The target is a type II toxin-antitoxin system VapC family toxin from bacteria.

Target sequence: MIRFFADTFYFIALLSKDDTAHEVALLYAQSAEVEIVTTSWVLAEVGNAFAEPPRRALFVKLLQQLKSAPRATVIPASQDLFDQGADLYSRRHDKEWSLTDCISFVVMERNGSEEALTGDRHFTQAGFKALLLA

Starting minibinder sequence: SEAIRRVADDFLAYYEENRDAPLRVVAEELLRLVRRYIGGSDPAFADRFARELEAELDRLERAGDDDAQRLLHALARIEKRN

The two are predicted to dock like this:
């Protein structure tokens, strides 16, 4: 059983059949050996990306699947995580990391996670393995 | 397909227990699993996979990349072409 942090990139790839990472995302999503951790902020980004009908239904189905998935953990939004992410965001004047990325990095550090389902190089800049890089 | 899912599951279970294994040892295990689950029913797929796997190995070694689980992605690429 391997636990990965799942980023916005992963969910967009999973829900988009034409995404170049779609088939790889499916391999991870269908594996019985994979557990994922994500955040409400990541899911908010995914929901925003799928706001236009008819794609809204894809996101709604994802939320339903995550609620019933024993191998998926959605970390709820909290002021503590927001504040720690914002602190990291404000200290790294030299980076282009989104606030959502910074919150994700805080979560990964707290959980001792080293690997993320993402193709975003910001995760490698932060010292994590980005599993969906080409 | 169900065979590809079995390969992925067995490989990820192996990788979790063998994170320090050399990249080529991990690649040999992945190829063994593909031959086990797919080689009998689709030997042409297994042969294409072996070539793609060697290319991916070469890429990772030249880059100094020790992320062996990325070898699994060669499987998704070959499936998509078919």
């Amino acid at each position: 059983m391997i636990r990965f942090f799942a980023d916005t990139f992963y969910f967009i790839a999973l829900l988009s059949k034409d995404d170049t990472a779609h088939e790889v995302a499916l391999l991870y999503a269908q594996s019985a050996e994979v557990e994922i951790v994500t955040t409400s902020w990541v899911l908010a980004e995914v929901g925003n990306a799928f706001a236009e009908p008819p794609r809204r239904a894809l996101f709604v189905k994802l939320l339903q699947q995550l609620k019933s998935a024993p191998r998926a953990t959605v970390i709820p939004a909290s002021q503590d995580l927001f504040d720690q992410g914002a602190d990291l965001y404000s200290r790294r004047h030299d980076k282009e990391w989104s606030l959502t990325d910074c919150i994700s990095f805080v979560v990964m550090e707290r959980n001792g996670s080293e690997e993320a389902l993402t193709g975003d190089r910001h995760f490698t800049q932060a010292g994590f393995k980005a599993l969906l890089l080409a | 397909s169900e065979a590809i899912r079995r390969v992925a599951d067995d490989f990820l279970a192996y990788y979790e227990e063998n994170r320090d294994a050399p990249l080529r040892v991990v690649a040999e295990e992945l190829l063994r699993l593909v031959r086990r689950y797919i080689g009998g029913s689709d030997p042409a797929f297994a042969d294409r996979f072996a070539r793609e796997l060697e290319a991916e190995l070469d890429r990772l070694e030249r880059a100094g990349d020790d992320d062996a689980q990325r070898l699994l992605h060669a499987l998704a690429r070959i499936e998509k072409r078919n």

All structures and outcomes here are computed predictions rather than measurements.

Trial 1 gives the binder glutamate in place of both Ala8 and Arg19, which is predicted to be very harmful to binding. Ala8, in helix 1, has no steady contact, but Arg19, in a loop, forms a salt bridge with target Glu115. Reversing that charge may turn attraction into repulsion, though the variant cannot be placed reliably on the target.

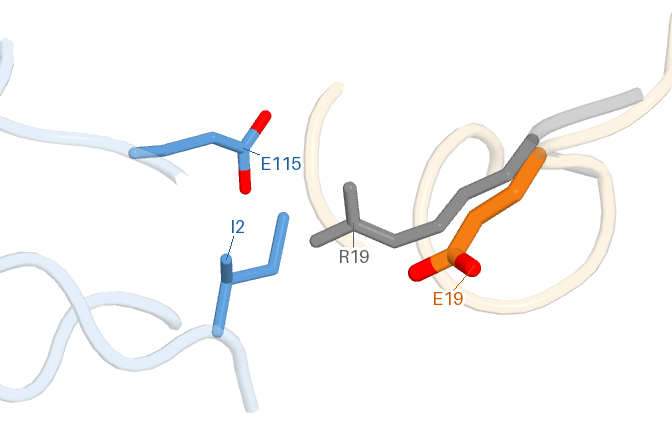
Glutamate (orange) in place of Arg19 (gray), overlaid on the earlier pose, with target Ile2 and Glu115 (blue). Only one of the repeated predictions is pictured each time, with dashes for its possible hydrogen bonds; a bond that most other predictions lack is treated as absent in the text.

Trial 2 puts methionine in place of Arg5, lysine in place of Ala76 and glutamine in place of Glu79; predicted binding deteriorates sharply. Ala76, in helix 4, nestles against target Glu23, Val24 and Leu27, where lysine may not fit. No dependable complex emerges, even with Glu79's negative charge gone from beside target Glu23.

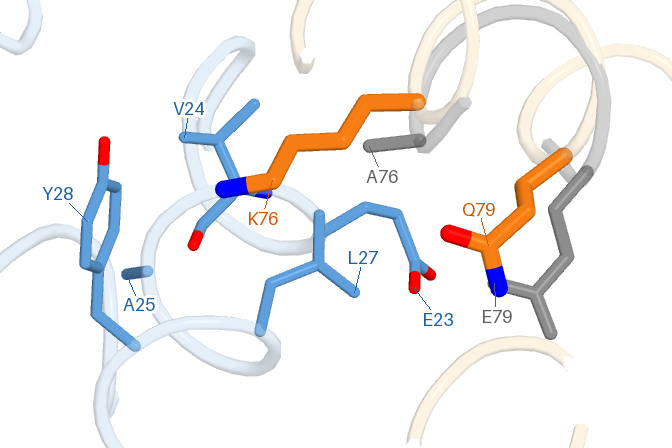
Lysine in place of Ala76 and glutamine in place of Glu79, overlaid on the earlier pose, with target Glu23, Val24 and Leu27.

In trial 3, modelling proline in place of Asp9 and glutamate in place of Arg19 suggests much poorer binding. Asp9, in helix 1, hydrogen-bonds to target Ser31 and the backbone of target Ala32. The new contacts are uncertain, but proline cannot make those bonds and tends to disrupt helices.

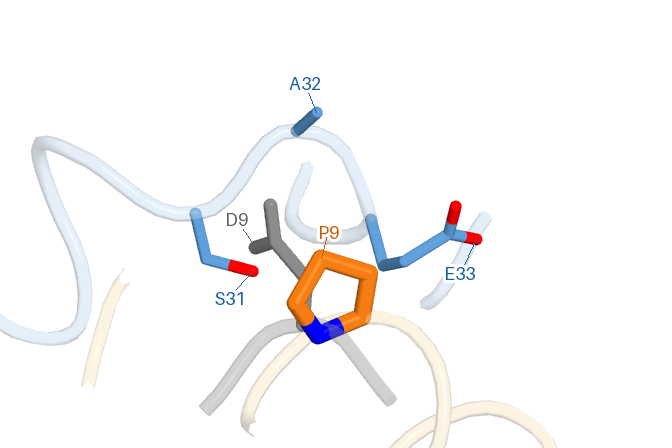
Proline in place of Asp9, with target Ser31, Ala32 and Glu33.

The trial 4 variant, with tyrosine in place of Arg5, proline in place of Leu12 and leucine in place of Ala13, is predicted to bind far worse. Leu12 and Ala13 originally rest against target Ile2 and Glu33, respectively. Proline may distort this stretch of helix 1, although the variant's position is unresolved.

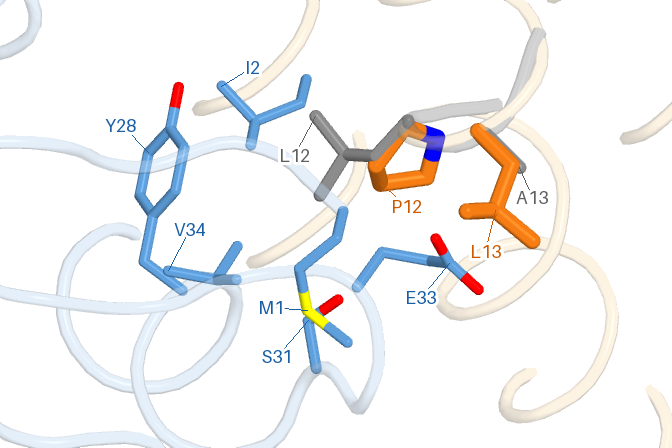
Proline in place of Leu12 and leucine in place of Ala13, overlaid on the earlier pose, with target Ile2 and Glu33.

In trial 5, leucine in place of Asp9 and lysine in place of Arg19 produce much looser predicted binding, with no trustworthy arrangement. Leucine's side chain cannot replace aspartate's hydrogen bonds, and lysine, though still positive, may reach target Glu115 less well.

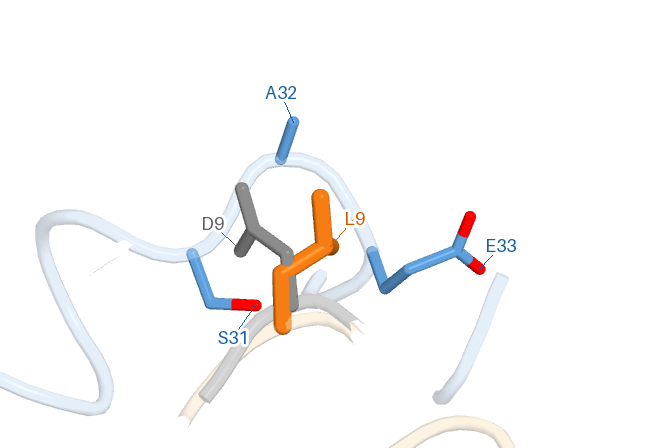
Leucine in place of Asp9, with target Ser31, Ala32 and Glu33.

Trial 6 puts tyrosine in place of Ile4, histidine in place of Ala13 and asparagine in place of Ala76, and the complex is expected to be far looser. Ile4, in helix 1, only grazes target Leu27, whereas both alanines lie against the target. Larger side chains may crowd the interface, but the model is too uncertain to show this.

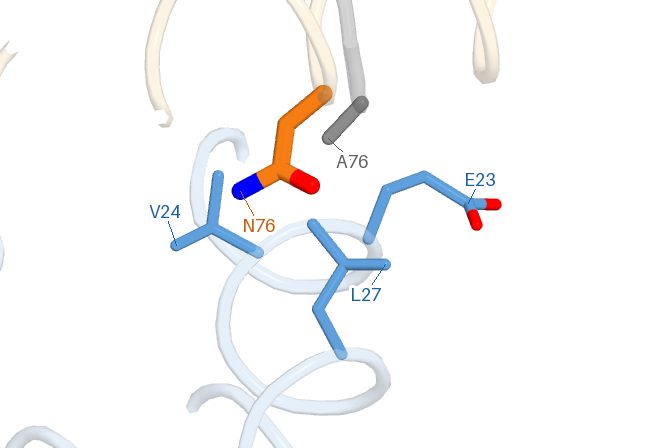
Asparagine in place of Ala76, overlaid on the earlier pose, with target Glu23, Val24 and Leu27.

In trial 7, methionine in place of Gln69 with threonine in place of Leu72 is predicted to be very harmful. On helix 4, Gln69 touches target Phe4 and Leu131 and hydrogen-bonds to target Glu115, while Leu72 brushes target Leu27. The variant finds no convincing placement; losing that bond, or threonine's poor fit to helices, could contribute.

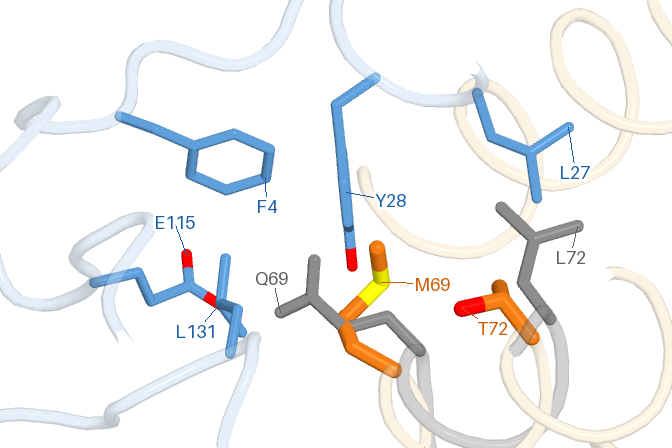
Methionine in place of Gln69 and threonine in place of Leu72, with target Phe4, Leu27, Glu115 and Leu131.

Trial 8 puts lysine in place of Arg19, glutamate in place of Asp66 and tyrosine in place of Arg70; predicted binding deteriorates. The loop residue Asp66 has no steady contact, but Arg70, in helix 4, hydrogen-bonds to the target backbone at Leu133 and Ala134. Tyrosine probably cannot reproduce this, though the new geometry is uncertain.

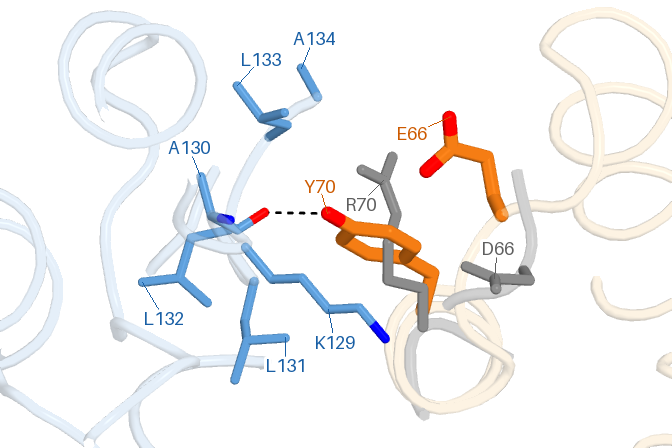
Tyrosine in place of Arg70 and glutamate in place of Asp66, with target Lys129 through Ala134.

In trial 9, modelling tyrosine in place of Ala13, methionine in place of Glu16 and histidine in place of Arg19 suggests much poorer binding. Glu16, in helix 1, originally lies against target Ile2, and the new contacts cannot be determined. Histidine, shorter than arginine and mostly neutral, probably gives up the salt bridge to target Glu115.

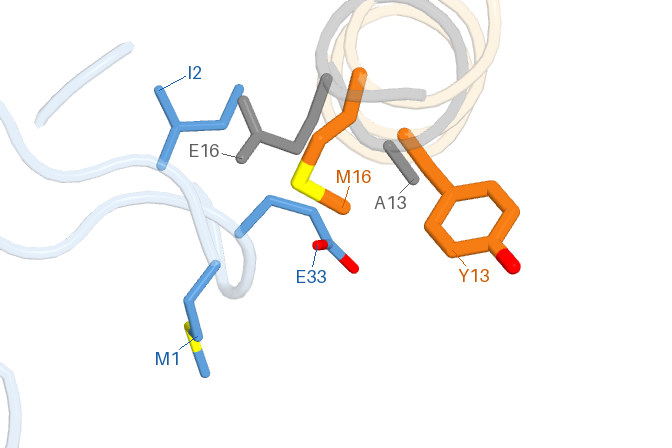
Methionine in place of Glu16 and tyrosine in place of Ala13, with target Met1, Ile2 and Glu33.

The trial 10 variant, with leucine in place of Ile4, glutamate in place of Asp9 and lysine in place of Gln69, is predicted to bind worse. Leu4 makes no steady contact, and Lys69 gains a salt bridge to target Glu115. However, Glu9 loses aspartate's hydrogen bonds and approaches the like-charged target Glu33, which may outweigh that gain. Keeping a charge does not guarantee keeping its geometry.

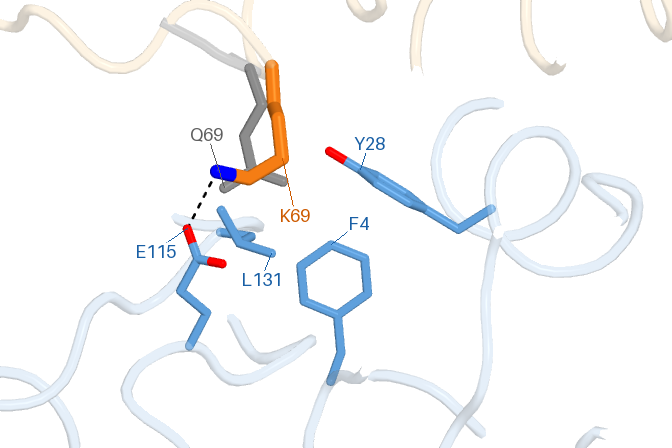
Lysine in place of Gln69, with target Phe4, Glu115 and Leu131.

In trial 11, glutamine in place of Arg19, serine in place of Gln69 and aspartate in place of Glu79 produce much looser predicted binding. The binder has no reliable orientation, perhaps because the side chains supplying a salt bridge and a hydrogen bond to target Glu115 are replaced together.

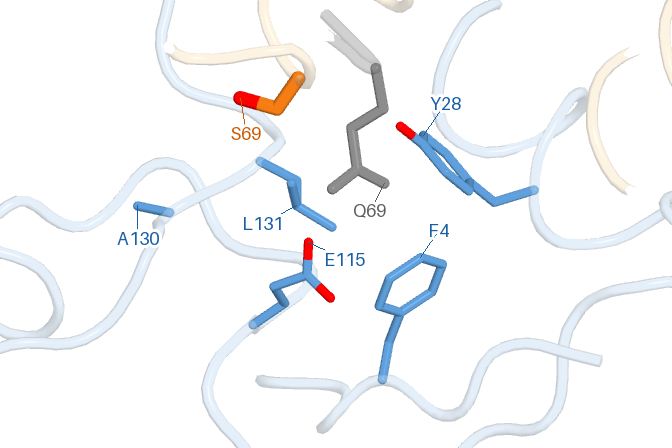
Serine in place of Gln69, overlaid on the earlier pose, with target Phe4, Glu115 and Leu131.

Trial 12 puts tyrosine in place of Asp9 and arginine in place of Asp67, and the complex is expected to be far looser than with the best design so far, still the starting one. The loop residue Asp67 sits near target Glu115, so a positive charge looks attractive there. Yet no credible complex forms, possibly because Asp9's hydrogen bonds are sacrificed.

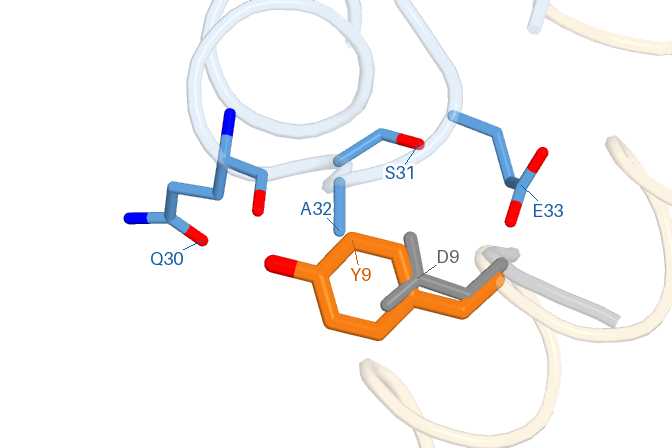
Tyrosine in place of Asp9, overlaid on the earlier pose, with target Gln30 through Glu33.

In trial 13, glutamate in place of Asp67 with leucine in place of Gln69 is predicted to be very beneficial. The longer Glu67 exchanges a like-charge approach to target Glu115 for a salt bridge with target Lys129. Leu69 gives up glutamine's hydrogen bond and its contact with target Phe4, but offers target Leu131 a nonpolar partner. Elsewhere, binder Ala8, Tyr15 and Arg19 gain contacts with target Leu27, Ile2 and Glu114, respectively. Either mutation could drive the improvement, and both are carried forward.

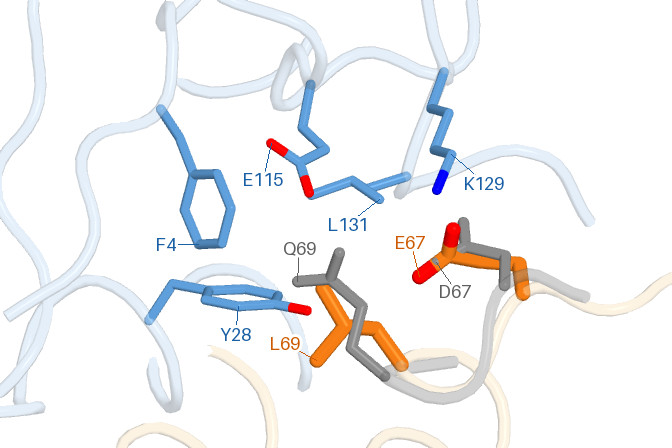
Leucine in place of Gln69 and glutamate in place of Asp67, with target Glu115, Lys129 and Leu131.

Trial 14 puts arginine in place of Glu16 and methionine in place of Leu69; relative to the best design so far, predicted binding deteriorates. Arg16 adds a hydrogen bond to the backbone of target Met1, and Met69 reaches target Tyr28 as well as Leu131. These added contacts do not explain the decline, and neither mutation is kept.

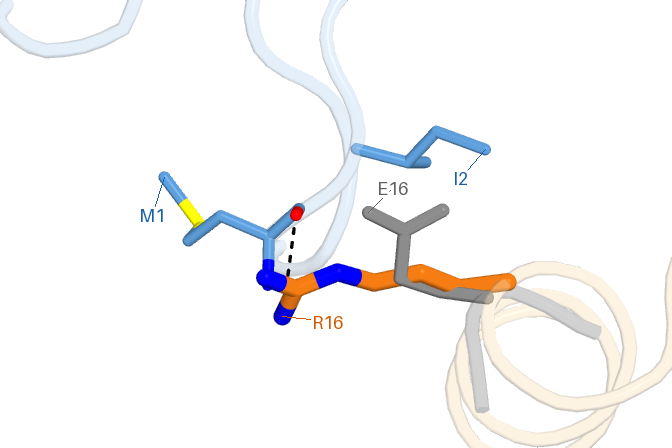
Arginine in place of Glu16, with target Met1 and Ile2.

In trial 15, modelling glutamate in place of Arg48, methionine in place of Arg70 and valine in place of Glu79 suggests better binding. Position 48, in helix 3, has no steady target contact, and Val79 only skims target Glu23. Met70 trades a backbone hydrogen bond at target Leu133 for nonpolar contact with target Leu131. Binder His73 gains a hydrogen bond to that leucine's backbone and binder Leu72 meets target Tyr28, while the recent gains at Ala8 and Arg19 disappear. A closer fit of helix 4 may be responsible, and all three mutations are carried forward.

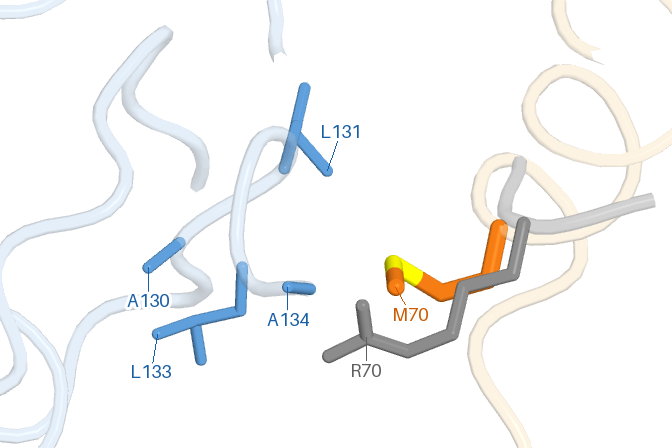
Methionine in place of Arg70, with target Leu131, Leu133 and Ala134.

The trial 16 variant, with arginine in place of Glu67, valine in place of Leu72 and isoleucine in place of Ala76, is predicted to bind far worse. Beforehand, Glu67 lies against target Lys129 and Leu131, Leu72 against target Tyr28, and Ala76 against target Glu23 and Val24. The new arrangement is uncertain, but arginine may repel the lysine, and the beta-branched replacements may suit helix 4 poorly.

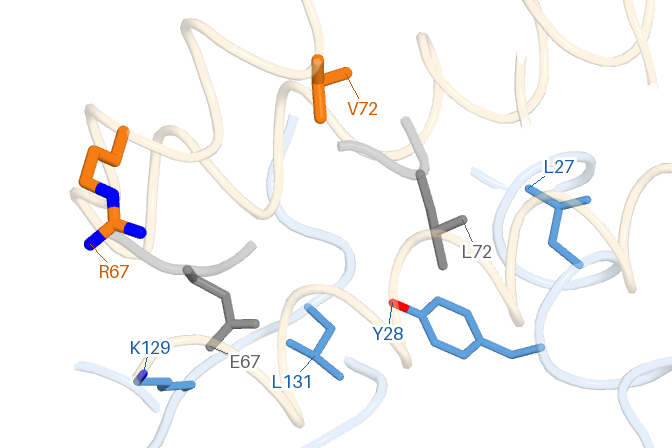
Arginine in place of Glu67 and valine in place of Leu72, overlaid on the earlier pose, with target Tyr28, Lys129 and Leu131.

The best design overall comes from trial 15. It carries Glu48, Glu67, Leu69, Met70 and Val79, has a confidently modelled interface, and is predicted to bind far better than the start.

Final sequence: SEAIRRVADDFLAYYEENRDAPLRVVAEELLRLVRRYIGGSDPAFADEFARELEAELDRLERAGDDEALMLLHALARIVKRN

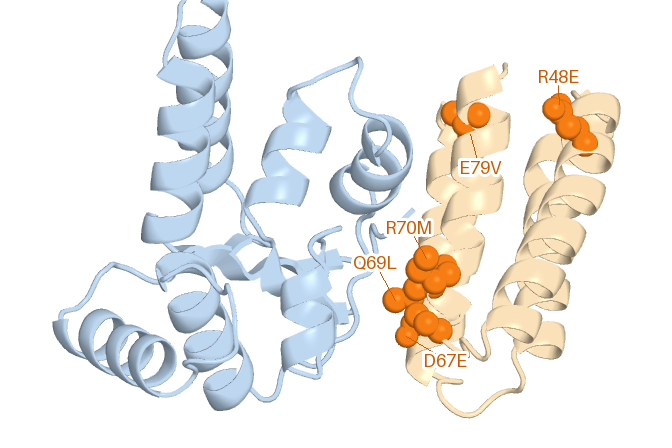
The final complex, with the target pale blue, the binder pale orange and side chains that differ from the start as orange spheres.

The predictions favor a binder that meets this target with helices 1 and 4 and nearby loops, although no mutation is tested alone. On the helix 1 side, they favor a short hydrogen-bonding aspartate at position 9 for target Ser31 and Ala32, a small Ala13, and Leu12, Tyr15 and Glu16 covering target Ile2, with a positive Arg19 facing target Glu115. On the helix 4 side, they favor an acidic Glu67 beside target Lys129, nonpolar Leu69 and Met70 around target Leu131, and His73 bonding to that residue's backbone. Leu72 supplies nonpolar contact with target Tyr28, and position 76 stays small beside target Val24. They disfavor combinations that replace Asp9 or Arg19, enlarge Ala13 or Ala76, put arginine at position 67, or introduce proline into helix 1.